# Editing a minibinder against KpsF/GutQ

Target, KpsF/GutQ: MPPASSTTAALVMGDALAVALLDARGFTAEDFAFSHPGGALGRRLLLKVENVMHSGESLPSVQRGTLLRDALLEMTRKGLGMTAIVEADGTLAGIFTDGDLRRTLDRPVDIRQTIIDEVMTLHGKTAHAEMLAAEALKIMEDNKISALVVVDQNDRPVGAFNLQDLLRAGVM

Starting binder: SESREELLEDQEQDLAGIKEYLVEQVFELQRSPDRSEAKRRKIRRIIRILDNATDRPDLYEAAVILLSDDQ

Here is the predicted structure of the unmutated complex.
Amino acid sequence: MPPASSTTAALVMGDALAVALLDARGFTAEDFAFSHPGGALGRRLLLKVENVMHSGESLPSVQRGTLLRDALLEMTRKGLGMTAIVEADGTLAGIFTDGDLRRTLDRPVDIRQTIIDEVMTLHGKTAHAEMLAAEALKIMEDNKISALVVVDQNDRPVGAFNLQDLLRAGVM
Amino acid sequence: SESREELLEDQEQDLAGIKEYLVEQVFELQRSPDRSEAKRRKIRRIIRILDNATDRPDLYEAAVILLSDDQ
């Protein structure tokens, strides 16, 4: 494992208990060494989705029936490269991402009247606020997706985040 | 991780594909016999955005203009 520009077995010595706990949880010495400059390893491994997600007015969301053009306006305003699509009752209907946009633009038909329902990903993978950010990253890697909607127990969006949010938080 | 690198590459490919499409549509609009001032304004706006495009919001703005009525 290539070390960053950081120190040394001496910094790791104070964290012997932390290393044992990481091993018991299936994390590697590589994860420990990479994260250790600055003493942030435990926090990165214990960060929750709620600590990295965008919520409230920062959550990109449109309703079914929204024109593709207007969904792109929402994606622009919120800056996450995605938007959630919701049912009339507020439950999650789908997600629309950069990948979905690229695939939509490859279609040979006039897309000016396309509604988001026709091109969104149905039943996309979601996260929950209490989920570990590392678990969410695993879901993204396993499913080859770059963004997740965070839902509550009633399948209503409460947040969203993307790969860049995880990079910025040091999860990856 | 190779999985993490694949995600970043896929994201870049998606954005590159979107930009490629937008450039192609500008060329198609420029080849159109429709010489209206509204069409010319639309083309100029898209070109200006794409010339200065550095990130995702610029590409979305150009796409919105392309998908809007010529006004």

All structures and outcomes described here were computed from models of the binding interface, not measured.

## The contact faces of helices 1 and 3

The first mutant, Glu6Trp with Leu7Val, was predicted to weaken binding relative to the starting design. In binder helix 1, Glu6 had formed a salt bridge with target Lys144, while Leu7 had rested against target Met140, Glu141, Lys144 and Leu163. The mutant could not be placed reliably, but the lost charge and the shorter reach of valine were both plausible causes.

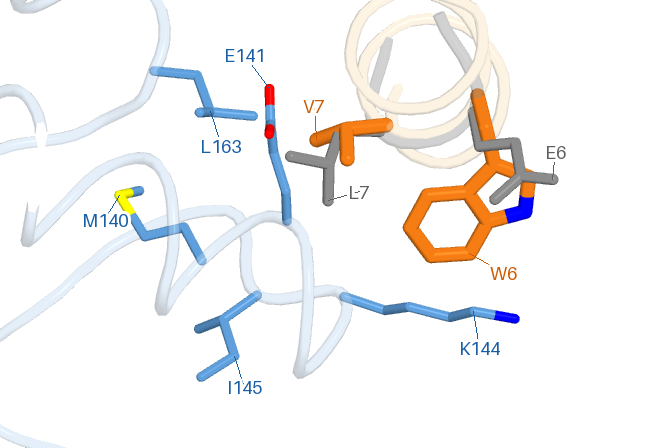
Leu7Val and Glu6Trp near target Met140, Glu141, Lys144 and Leu163, with old side chains in gray, new ones in orange and target residues in blue. Throughout, dashed lines are the polar contacts of just the one model drawn; the text counts only contacts that most of the models share.

Asp14Arg with Tyr60Leu came out far behind in the prediction. Asp14, in helix 1, had lain against target Asp98 and Gly99, hydrogen bonding to the Gly99 backbone and pairing with target Arg102. Tyr60, in helix 3, had contacted target Met75, Thr76, Gly81 and Leu101 and hydrogen bonded to Asp98. No dependable complex emerged. Arginine might have repelled Arg102, and leucine lacked both the ring and the hydroxyl of tyrosine.

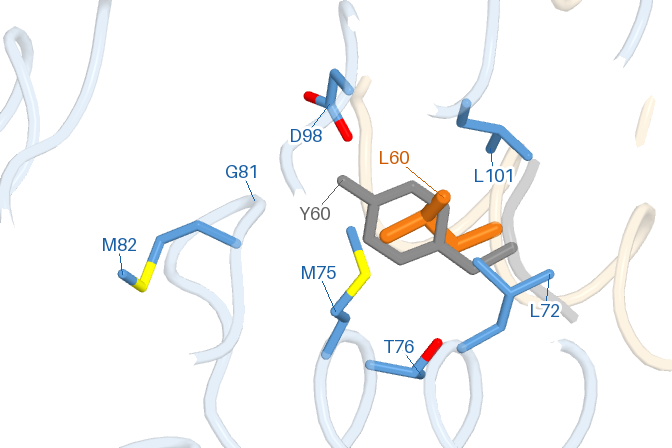
Tyr60Leu among target Met75, Thr76, Asp98 and Leu101.

Combining Asp14Asn, Arg56Gln and Leu66Lys gave a large predicted loss. In helix 3, Arg56 had touched target Gly81 and formed a salt bridge with target Asp98, whereas Leu66 had only grazed target Arg112. The new binding mode was uncertain, but neutral amides at positions 14 and 56 could not sustain the original salt bridges, a likely cost.

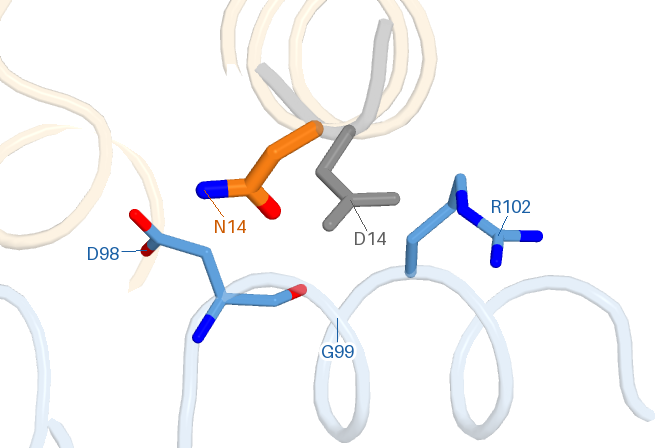
Asp14Asn, laid onto the earlier pose, beside target Asp98, Gly99 and Arg102.

Gln11Ser with Ile18Lys, both in helix 1, was expected to reduce affinity sharply. Gln11 had hydrogen bonded to target Gln164, and Ile18 had nestled against target Leu101, Arg102 and Leu105. The model settled on no clear arrangement. Serine may have been too short for the hydrogen bond, while lysine would have brought a positive charge to a largely nonpolar patch beside an arginine.

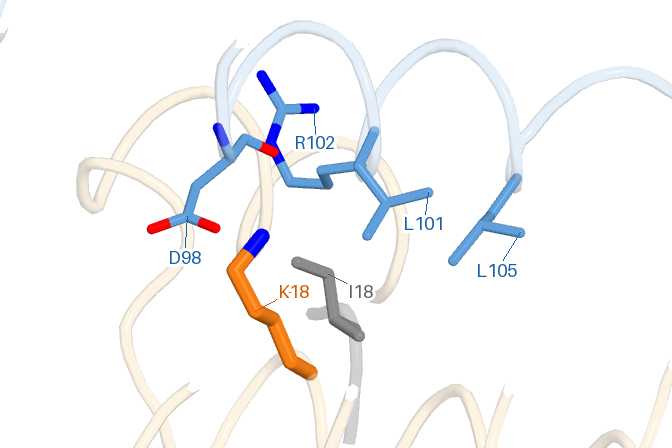
Ile18Lys, superimposed on the earlier pose, near target Leu101, Arg102 and Leu105.

The single edit Val23Pro was predicted to be severely damaging. Val23 had made no steady contact with the target, so lost contacts did not explain the result or the mutant's uncertain placement. Because proline lacks the backbone amide hydrogen that a helix needs, it probably distorted helix 1.

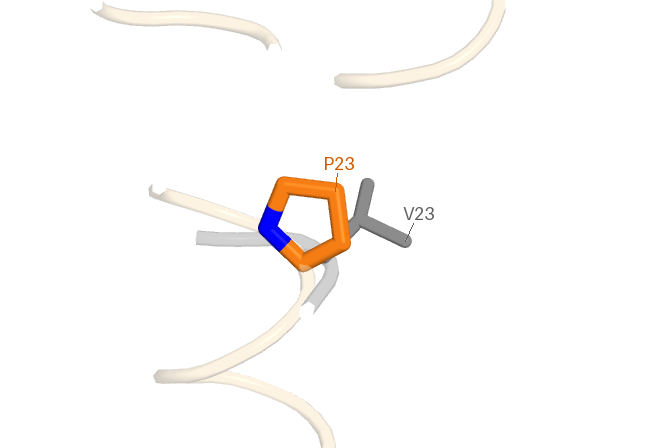
Val23Pro, with no target residue close enough to be drawn.

Asp14Tyr with Ile18Trp was predicted to weaken binding greatly, and its docking was unresolved. Tyrosine could not replace the salt bridge to target Arg102, and large rings on neighboring turns of helix 1 may have crowded the target surface from Asp98 to Leu105.

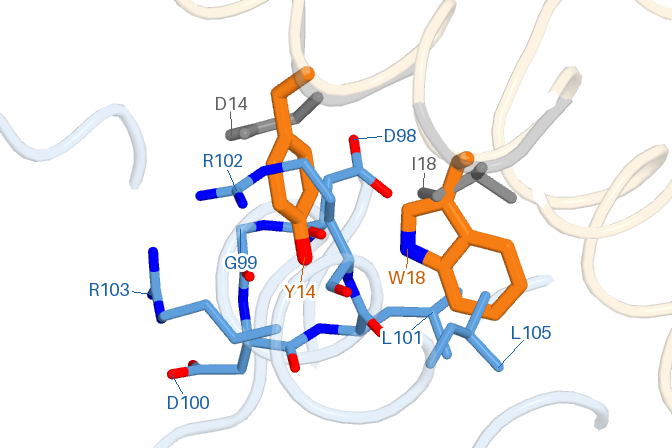
Ile18Trp and Asp14Tyr, laid onto the earlier pose, near target Asp98, Gly99, Arg102 and Leu105.

The mutant carrying Arg4His, Leu7Tyr and Leu67Pro came out behind in the prediction. Arg4, early in helix 1, had touched target Met172, and Leu67, late in helix 3, had met target Leu68, Arg69, Ile111 and Arg112. Without a trustworthy structure the cause stayed open: tyrosine might have overfilled the Leu7 site, histidine fallen short of Met172, or proline disturbed helix 3.

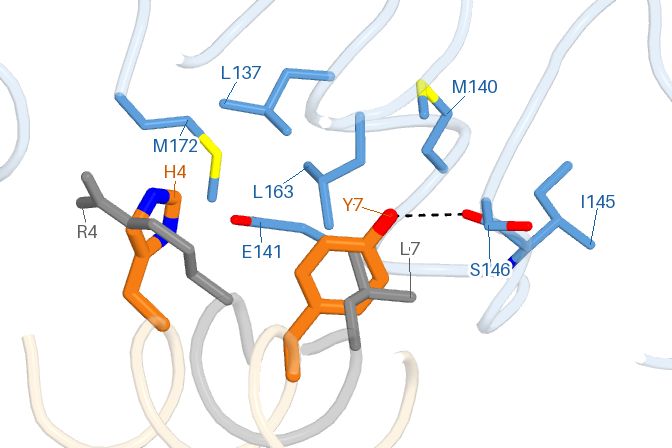
Leu7Tyr and Arg4His near target Met140, Glu141, Leu163 and Met172.

Leu8Tyr with Asp14Glu was expected to reduce affinity. Leu8, in helix 1, had only brushed target Leu163 and Gln164, and the new contacts could not be established. Glutamate kept the charge at position 14, so either side-chain length mattered there or the bulkier tyrosine was poorly accommodated.

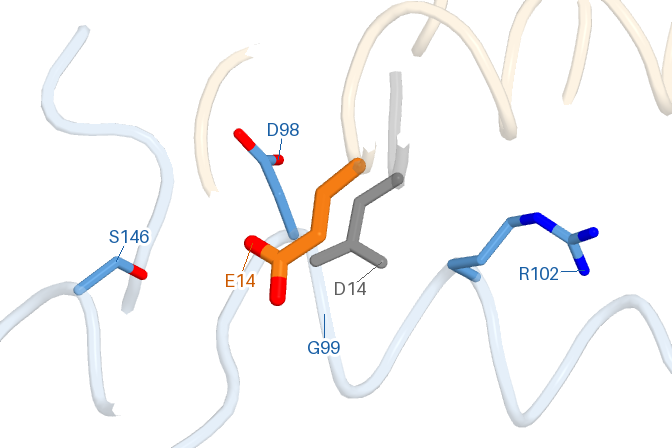
Asp14Glu beside target Asp98, Gly99, Arg102 and Ser146.

Together, Leu15Phe, Arg56Glu and Pro57Asp produced a predicted loss. Leu15 in helix 1 and Arg56 in helix 3 had both contacted target Asp98, while Pro57 had no steady partner. The mutant's position was uncertain, but trading a salt bridge for acidic residues near Asp98 probably introduced repulsion. The starting design remained the current lead.

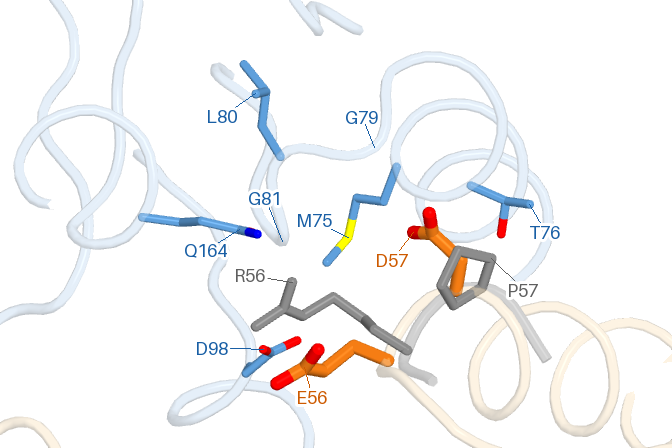
Arg56Glu and Pro57Asp near target Thr76, Gly81 and Asp98.

## The two ends of helix 3

Pro57Thr alone was predicted to strengthen binding greatly and became the current lead. Where proline had made no lasting contact, threonine settled against target Thr76. Elsewhere, binder Gln11 gained contacts with target Ser146 and Leu163, and binder Tyr60 with target Leu72. These distant changes suggested that replacing the rigid proline also let both helices sit more closely on the target.

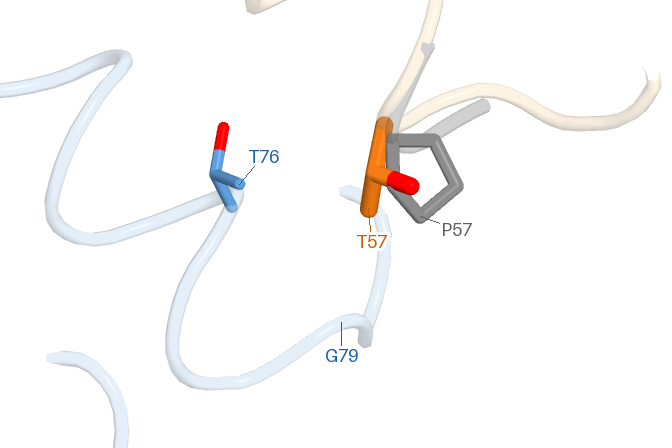
Pro57Thr beside target Thr76 and Gly79.

On this background, Leu67Ile was predicted to be tolerated, with essentially no change, and was not adopted. Isoleucine kept the contacts with target Arg69, Ile111 and Arg112 and added a backbone hydrogen bond to Arg112, but no longer reached target Leu68. Binder Gln11 also lost its new contacts. The gains and losses apparently balanced.

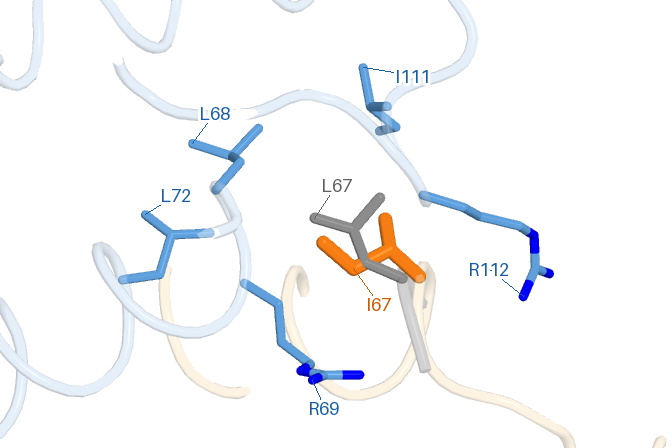
Leu67Ile among target Leu68, Arg69, Ile111 and Arg112.

## Around target Gln164 and the arginines

Leu8Ser, Gln13Tyr and Asp69Ile together fell far behind the current lead in the prediction. In helix 1, Tyr13 lay against target Arg102, which glutamine had scarcely reached, and Ile69, in the binder's terminal loop, gained a backbone hydrogen bond to target Arg112. However, Ser8 gave up leucine's light contacts with target Leu163, Gln164 and Met172. Binder Gln11 also lost its hydrogen bond to Gln164, and binder Tyr60 its contact with target Leu72. These losses may have outweighed the additions.

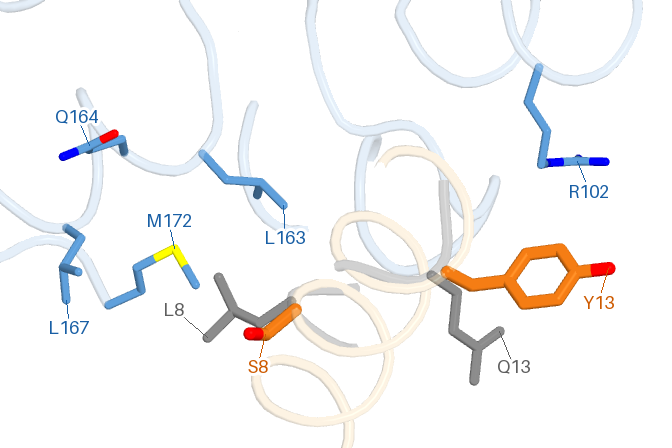
Leu8Ser and Gln13Tyr with target Arg102, Leu163, Gln164 and Met172.

The mutant with Leu8Ser, Gln11Glu and Leu67Ile was expected to reduce affinity. Glu11 still touched target Ser146 but lost target Leu163 and the hydrogen bond to Gln164. Ser8 only skimmed Leu163, and Ile67 retained just target Arg69 and Ile111, although binder Arg56 gained a hydrogen bond to the backbone of target Leu80. Both Leu8Ser mutants had lost the Gln164 bond, which pointed to this region without isolating a cause.

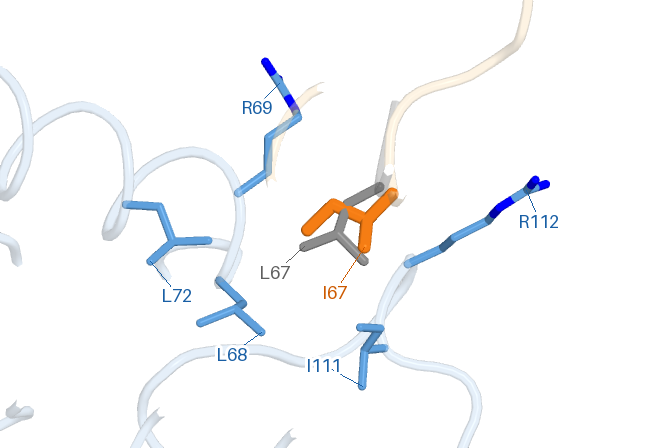
Leu67Ile near target Arg69, Ile111 and Arg112.

Gln13Tyr, Leu67Ile and Ser68Asp were predicted to be advantageous together, and all three joined Thr57 in the current lead. At the end of helix 3, Asp68 formed a salt bridge with target Arg69, which serine had hardly touched. Tyr13 again met target Arg102, and Ile67 made its backbone hydrogen bond to target Arg112. Binder Tyr21 also reached target Ile111, and binder Arg56 bonded to the target Leu80 backbone. Since Leu67Ile alone had been neutral, the new charge pair and aromatic contact were the likelier contributors.

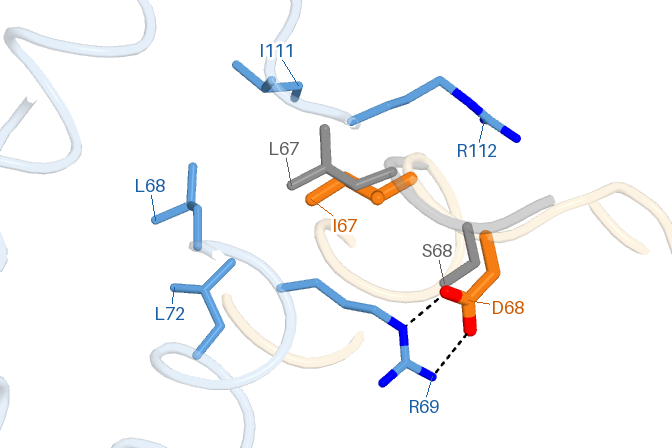
Leu67Ile and Ser68Asp beside target Arg69, Ile111 and Arg112.

Tyr13Phe with Asp69Ile gave a predicted gain and became the current lead. Phenylalanine stayed against target Arg102, suggesting that the ring sufficed without a hydroxyl. Binder Asp69 had formed a salt bridge with target Arg112 in the preceding lead, whereas Ile69 had no steady partner, and binder Asp68 now lay more closely against target Arg69. These contacts did not clearly explain the gain.

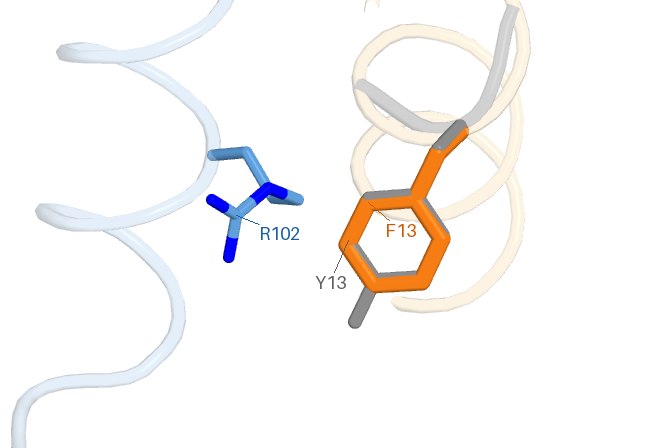
Tyr13Phe beside target Arg102.

## What KpsF/GutQ wants from a binder

The best design overall carried Gln13Phe, Pro57Thr, Leu67Ile, Ser68Asp and Asp69Ile. It came out far ahead of the start in the prediction, with a confidently modelled interface.

Final binder: SESREELLEDQEFDLAGIKEYLVEQVFELQRSPDRSEAKRRKIRRIIRILDNATDRTDLYEAAVILIDIDQ

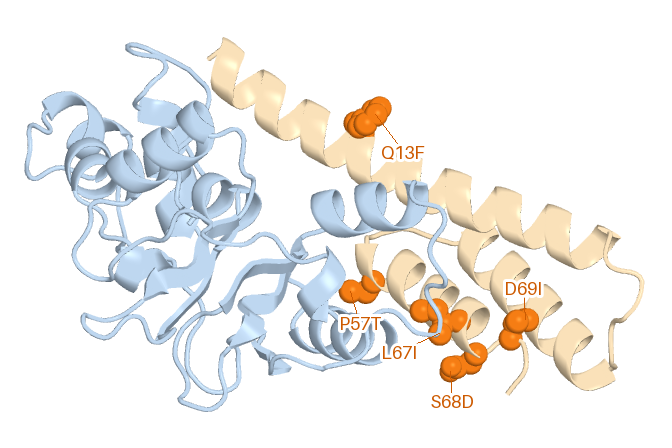
The whole final complex, with the target in pale blue, the binder in pale orange and side chains that differ from the start as orange spheres.

At the center of the interface, the predictions favored complementary charges beside nonpolar packing. Binder Asp14 paired with target Arg102, binder Arg56 and Tyr60 engaged target Asp98, and the aliphatic binder Ile18 covered target Leu101 and Leu105. Earlier in helix 1, they favored keeping an acid at position 6 for target Lys144, leucines at 7 and 8, and glutamine at 11 for target Gln164. These positions were edited only in combinations, so their individual weights remained uncertain.

The clearest single preference was for threonine over proline at binder position 57, beside target Thr76. In combination with other edits, the predictions also favored an aromatic ring at 13 against target Arg102 and an acid at 68 opposite target Arg69, while either leucine or isoleucine served at 67. They disfavored proline within helix 1, along with mutants that replaced Asp14, removed the positive charge at 56, put lysine or tryptophan at 18, or lost the hydrogen bond to target Gln164.